Side-chain replacements in a nanobody against a polyhydroxyalkanoic acid system protein

The target is a bacterial polyhydroxyalkanoic acid system protein, or possibly one domain of it.

Target sequence: MSMHIDFPTRLPVSEAKARLQRLGEYLQAKHGIGVAWQGDEGTIRGRYLVVAIEGTVSVREGMVTFDGKDPGLLWRSKAKEYLTHKMSKYLDPAVPIDMLPSA

Starting nanobody: EVQLLESGGGEVQPGGSLRLSCAASGFDLDDYLMSWYRQAPGKQREWVSEIPIFGFTKYAESVKGRFTISRDNAKNTLYLQMSSLRAEDTAVYYCAKSDRPGEPGIPDHWGQGTLVTVKP

The two are predicted to dock like this:
Amino acid sequence: MSMHIDFPTRLPVSEAKARLQRLGEYLQAKHGIGVAWQGDEGTIRGRYLVVAIEGTVSVREGMVTFDGKDPGLLWRSKAKEYLTHKMSKYLDPAVPIDMLPSA
Amino acid sequence: EVQLLESGGGEVQPGGSLRLSCAASGFDLDDYLMSWYRQAPGKQREWVSEIPIFGFTKYAESVKGRFTISRDNAKNTLYLQMSSLRAEDTAVYYCAKSDRPGEPGIPDHWGQGTLVTVKP
């Protein structure tokens, strides 16, 4: 099973990607979650407690898409809530990129 | 500068309800295990409840079924809904941020506390 979430954005692709790279640095520093980028696609890998975190994030004009392993019924809503909060913060054009935490 | 600011304390009769709030700043509270502690006069501070980043909320046996911890990530605020309050619940209640997200860690920041008084 997979978990698929779309995040609309008005940011240019290059800026959205830069912001998500900064989020990836933050997630690595905070939780040990790695994101490896190839082009406009980031591969996400990590573990939180006993739950494996695997997925991809894709950036295209007007949209950021997360497509990842469904963490199961117990964790699904909390994972979506967390991801939605971070994406909303990092993709908010009113927040300057230098004000977004990275490490 | 991590800051935690509790509010919502006050006087209540036995069986009453209160909701405590803890406004956090300087960090995103959904990246840390957050907890409530309390300290009655003349007693040591004791753990009441915690909410991990992912996973189940936990409660001290003395409050289980009566207290509910929750959070609002958009408001960066932690809550403790208290119901069926008893005289032994009288204490200063503290919000705490732990130093890590997993197993209960050592609290590394505390709020100033908010006083809850349950009248006899």

The target site comprises helix residues Tyr26, Lys30, His31, Lys78, Ala79, Glu81, Tyr82, His85, Lys86 and Lys89, strand residues Tyr48 and Ile53, and loop residues Ile33, Leu49, Leu74 and Trp75. Numbering runs sequentially along each chain, without an antibody scheme.

All structures and outcomes here are a model's predictions, plausible but untested by experiment. Each trial alters the current lead, the best design so far.

Q: Binder Gly55, in the CDR2 loop, only grazes target Trp75. What does G55Y do?

A: It is predicted to be advantageous and becomes the current lead. Tyr55 rests against target Leu49 and Trp75, probably covering nonpolar surface that glycine leaves exposed.

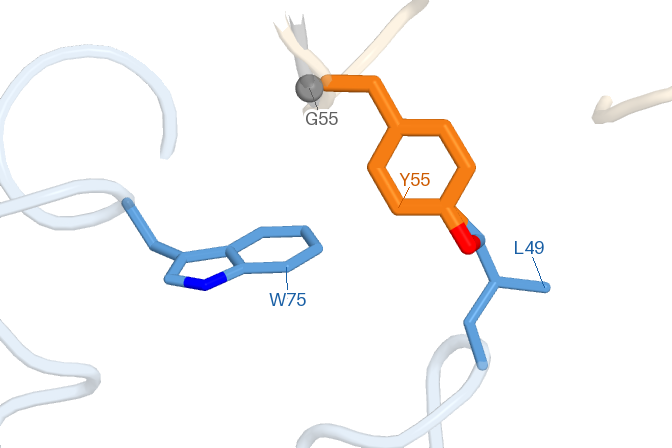
G55Y is shown with the old residue gray, the new one orange, and target Leu49 and Trp75 blue. Dashes in these pictures mark polar contacts in a single prediction; only those that persist from model to model count as bonds in the text.

Q: Binder Asp28, in CDR1, touches target His85 and forms salt bridges with Lys86 and Lys89, while CDR3's Glu103 has no stable contact. How do D28W and E103L fare together?

A: The pair is predicted to be severely damaging. Trp28 meets target Tyr26, Lys86, Lys89, Tyr90 and Pro101, and Leu103 finds no lasting partner. The lost salt bridges may outweigh the added packing, though neither replacement is isolated.

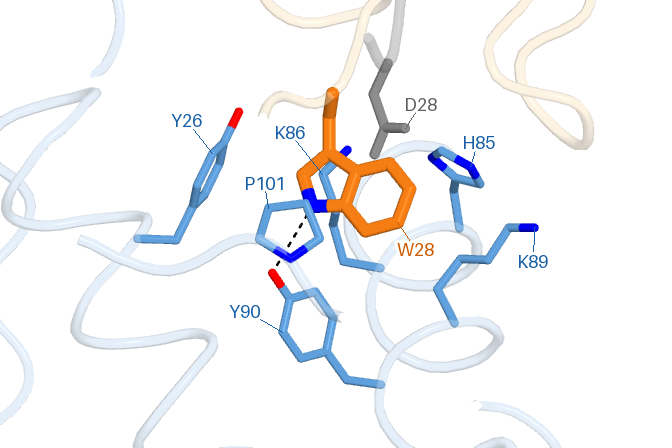
D28W is shown with target Tyr26, His85, Lys86, Lys89, Tyr90 and Pro101.

Q: Binder Gly102, in CDR3, brushes target Tyr48. What follows from G102I?

A: The variant is less likely to bind, by the model. Ile102 makes no consistent contact, and binder Pro101 shifts from target Lys30 to Tyr48, suggesting that the added bulk disturbs the loop.

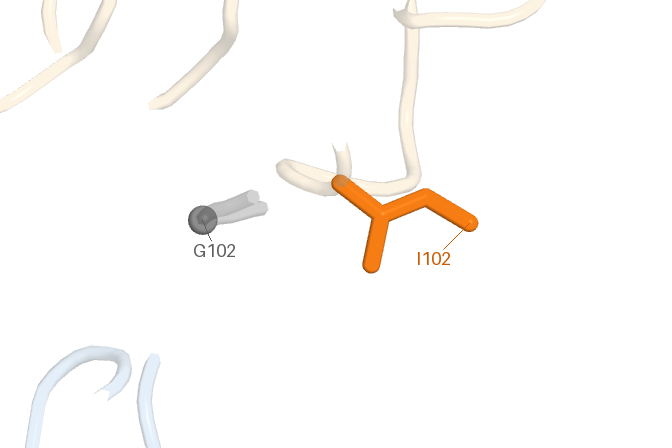
G102I is shown with the old binder laid onto the new pose.

Q: Binder Phe54, in CDR2, lies against target Tyr48, Trp75, Lys78, Ala79 and Tyr82. What is the effect of F54I?

A: It is predicted to be very damaging. Ile54 picks up target Leu49 and Val51 but leaves Ala79 and Tyr82. A side chain branched so near the backbone may fit poorly against this helix.

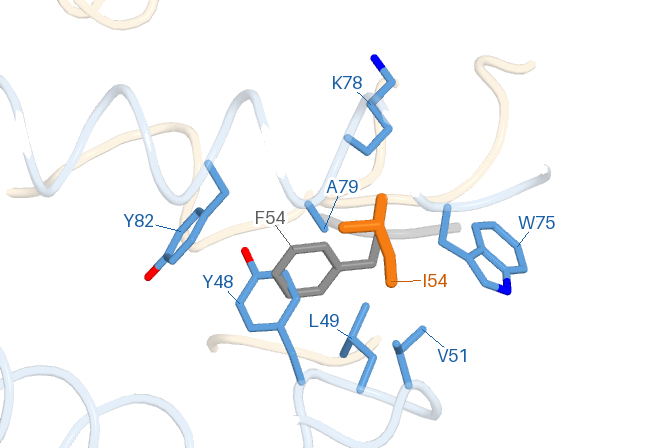
F54I is shown with target Tyr48, Leu49, Val51, Trp75, Lys78, Ala79 and Tyr82.

Q: Binder Phe54 touches target Lys78 as well as aromatic rings. What about F54D?

A: By the model, this design is far less likely to bind. No reliable binding arrangement emerges. Burying a carboxylate among rings probably costs more than the nearby lysine repays.

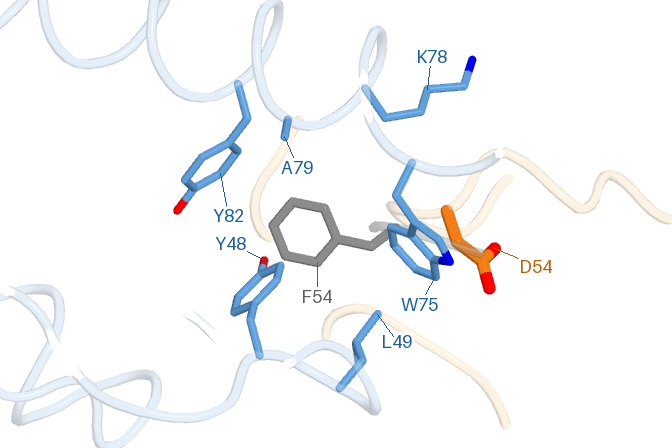
F54D is shown with target Tyr48, Leu49, Trp75, Lys78, Ala79 and Tyr82.

Q: Binder Phe54 has those same partners, and CDR3's Pro101 leans on target Lys30. How does F54L with P101S perform?

A: The combination is predicted to be highly damaging. Leu54 retains only target Tyr48 and Lys78, and Ser101 has no regular partner. Reduced packing, the loss of proline's stiffness, or both could be responsible.

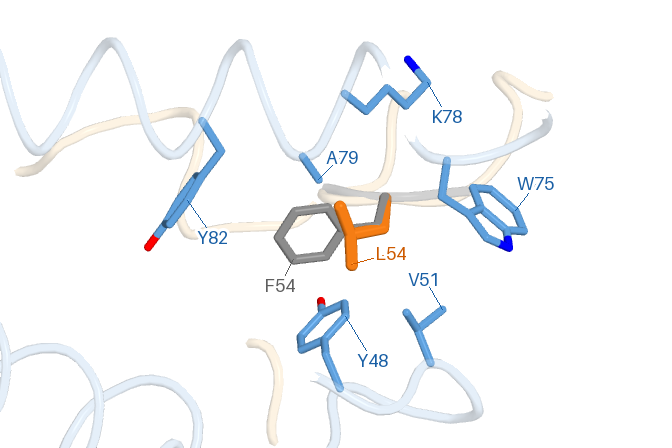
F54L is shown with target Tyr48, Val51, Trp75, Lys78, Ala79 and Tyr82.

Q: Binder Gly102 sits at the edge of target Tyr48. What does G102W bring?

A: The design is much less likely to bind, by the model, which cannot place it with confidence. The loop may lack room for an indole or need glycine's flexibility.

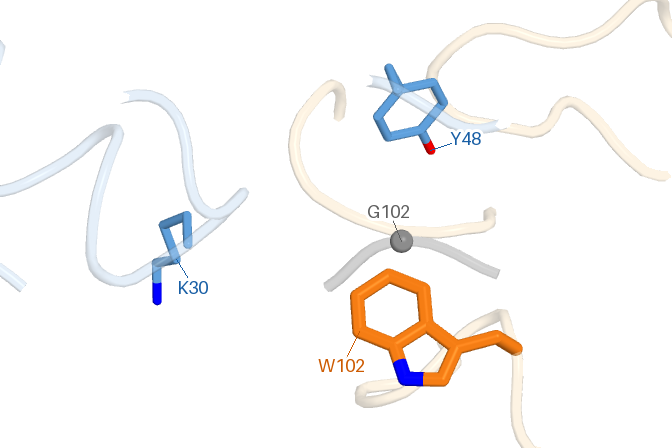
G102W is overlaid on the earlier pose, with target Lys30 and Tyr48.

Q: Binder Asp28 pairs with target Lys86 and Lys89. What happens with D28S?

A: This replacement is predicted to be damaging. Ser28 merely skims target Tyr26 and Lys86, and the salt bridges disappear, suggesting that negative charge matters here.

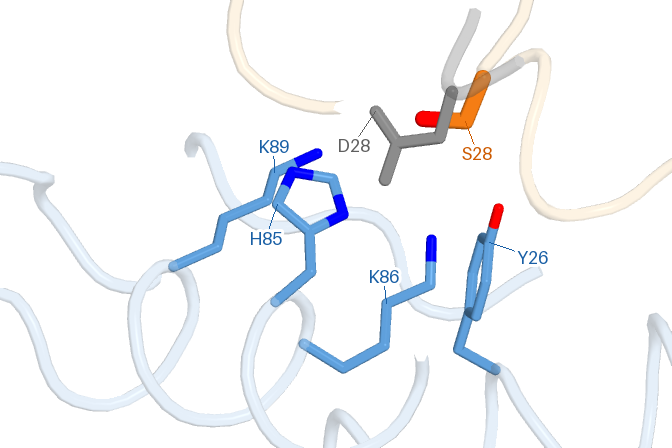
D28S is shown with target Tyr26, His85, Lys86 and Lys89.

Q: Binder Phe54 contacts target Tyr48, Trp75, Lys78, Ala79 and Tyr82, while binder Tyr55 covers Leu49 and Trp75. How do F54L and Y55S fare together?

A: They are predicted to be advantageous, and both enter the current lead. Leu54 keeps all those partners except Tyr82, Ser55 touches Trp75, and binder Tyr32 loses its hydrogen bond to target Lys30. These contacts do not explain the gain. Since F54L also appears in a damaging pair, its value may depend on the accompanying replacement.

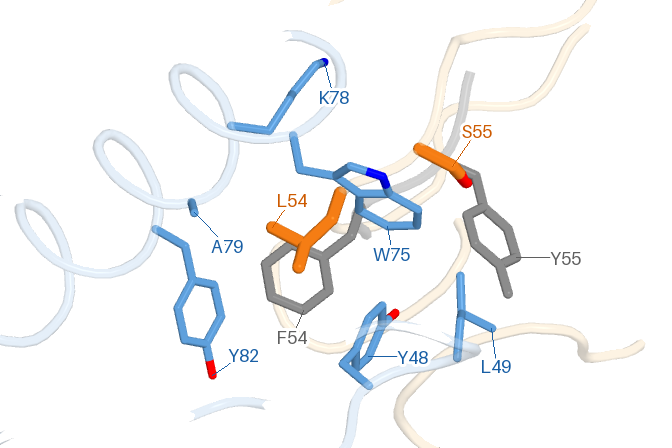
F54L and Y55S are shown with target Tyr48, Leu49, Trp75, Lys78, Ala79 and Tyr82.

Q: Binder Asp31, in CDR1, hydrogen-bonds to target Tyr26, His31 and Tyr82 and forms a salt bridge with Lys86. Binder Glu103 now hydrogen-bonds to target Tyr48 and touches Leu49. What do D31H and E103F do?

A: Together they are predicted to be severely damaging, and the complex is too uncertain to read contacts from. Disrupting the aspartate's polar network is a plausible cause, but E103F may contribute.

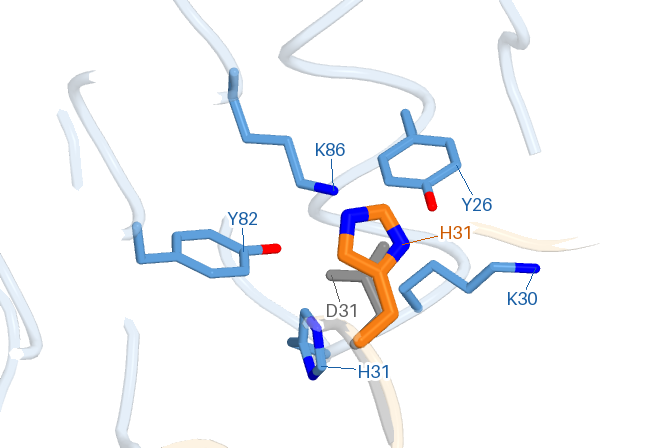
D31H is overlaid on the earlier pose, with target Tyr26, Lys30, His31, Tyr82 and Lys86.

Q: In the current lead, Gly102 lightly touches target His31 and Tyr48. How does G102Q compare?

A: The model makes it far less likely to bind. Gln102 reaches target Tyr48 and Leu49, but binder Pro101 leaves Lys30, Glu103 leaves Leu49, and framework Asn73 loses a backbone hydrogen bond to target His85. Accommodating the side chain seems to unsettle other contacts.

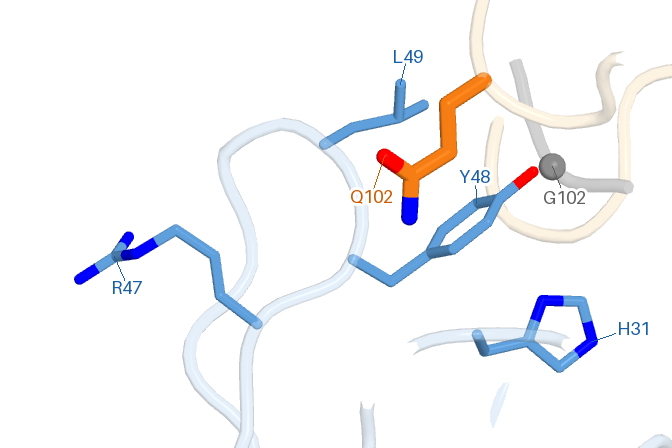
G102Q is shown with target His31, Arg47, Tyr48 and Leu49.

Q: Binder Ile53, in CDR2, rests on target Tyr48 and Tyr82, and binder Glu103 engages Tyr48 and Leu49. What comes of I53E with E103Y?

A: This trial is predicted to be very damaging and yields no trustworthy complex. A charge beside the tyrosine rings may be costly, although its effect cannot be separated from that of E103Y.

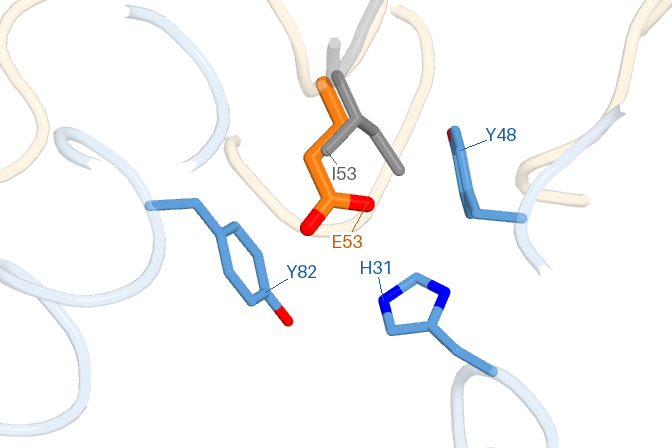
I53E is overlaid on the earlier pose, with target His31, Tyr48 and Tyr82.

Q: Binder Asp31 makes polar links to target Tyr26, His31, Tyr82 and Lys86, while binder Leu54 touches Tyr48, Trp75, Lys78 and Ala79. What about D31F with L54F?

A: By the model, the variant is much less likely to bind, and its placement is uncertain. Earlier leads accommodate Phe54, so suspicion falls on Phe31, which lacks aspartate's charge and hydrogen bonding, though the pair cannot prove this.

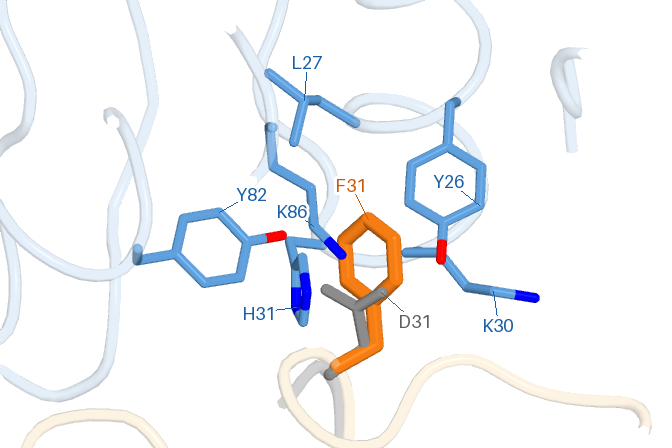
D31F is overlaid on the earlier pose, with target Tyr26, Leu27, Lys30, His31, Tyr82 and Lys86.

Q: Binder Leu54 sits among target Tyr48, Trp75, Lys78 and Ala79. What does L54Y do?

A: It is predicted to be highly damaging, with no dependable bound structure. Tyrosine may be too long here, or its hydroxyl may be buried without a partner.

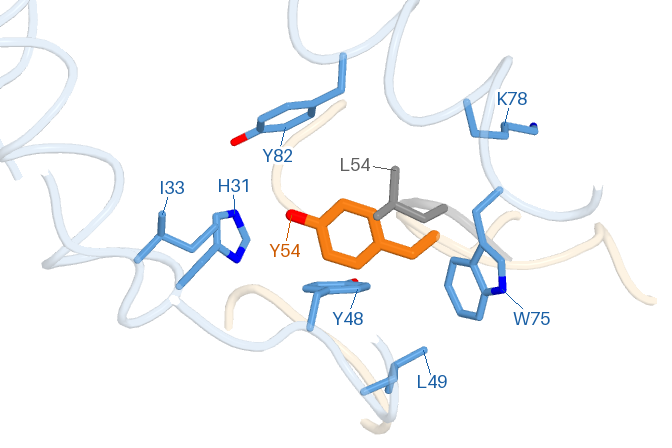
L54Y is overlaid on the earlier pose, with target residues including Tyr48, Trp75, Lys78 and Tyr82.

Q: Binder Gly102 just reaches target His31 and Tyr48. How does G102D fare?

A: Binding becomes far less likely, by the model, and no convincing arrangement appears. Nonpolar, aromatic, polar and acidic replacements all do worse here, which points to a need for glycine's small size or backbone freedom.

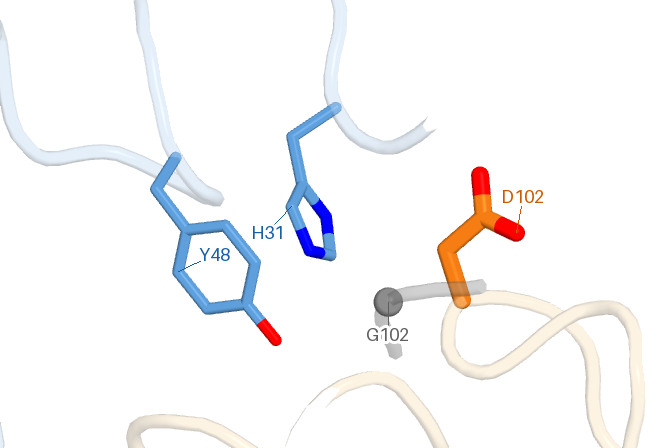
G102D is overlaid on the earlier pose, with target His31 and Tyr48.

Q: Binder Ile53 contacts target Tyr48 and Tyr82. What is the effect of I53W?

A: The replacement is predicted to be advantageous and is kept. Trp53 retains both tyrosines and adds target His31 and Ile33, probably filling the space more completely. Binder Ser55 gains a hydrogen bond to target Tyr48, while Leu54 loses target Trp75 and Glu103 loses Leu49.

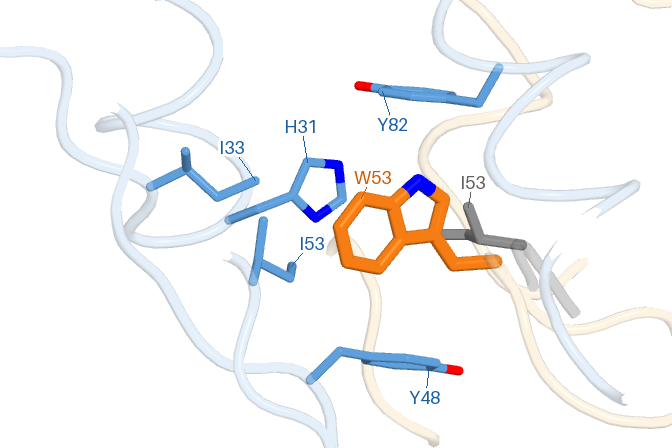
I53W is shown with the target's His31, Ile33, Tyr48, Ile53 and Tyr82.

The best design overall carries I53W, F54L and G55S. By the model, it is far more likely to bind than the starting nanobody, and its interface is confidently predicted.

Final sequence: EVQLLESGGGEVQPGGSLRLSCAASGFDLDDYLMSWYRQAPGKQREWVSEIPWLSFTKYAESVKGRFTISRDNAKNTLYLQMSSLRAEDTAVYYCAKSDRPGEPGIPDHWGQGTLVTVKP

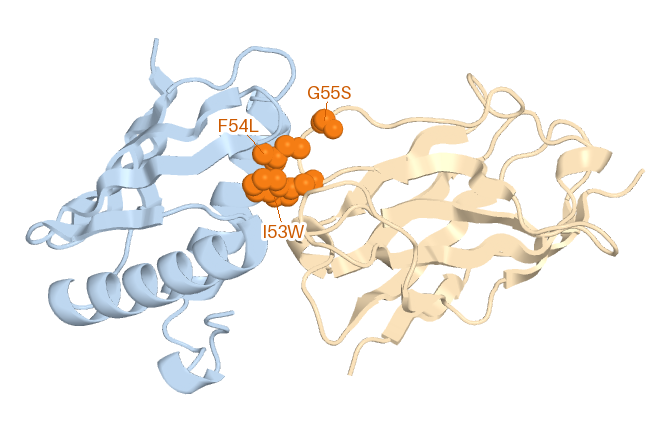
The final complex shows the target in pale blue, the binder in pale orange, and side chains that differ from the start as orange spheres.

Against this target, the predictions favor an acidic CDR1. Binder Asp28, Asp30 and Asp31 all pair with target Lys86, Asp28 also reaches Lys89, and Asp31 hydrogen-bonds to Tyr26, His31 and Tyr82. In CDR2, they favor a large aromatic Trp53 against target Tyr48 and Tyr82, followed by nonpolar Leu54 together with small Ser55, while the unchanged Phe56 covers target Leu74. In CDR3, they favor keeping Gly102 beside Pro101, which rests on target Lys30.

The predictions argue against removing the charge at binder position 28, adding a side chain at 102, or placing isoleucine, aspartate or tyrosine at 54. Rings at 31 and an acid at 53 also look unfavorable, though that evidence comes only from paired replacements.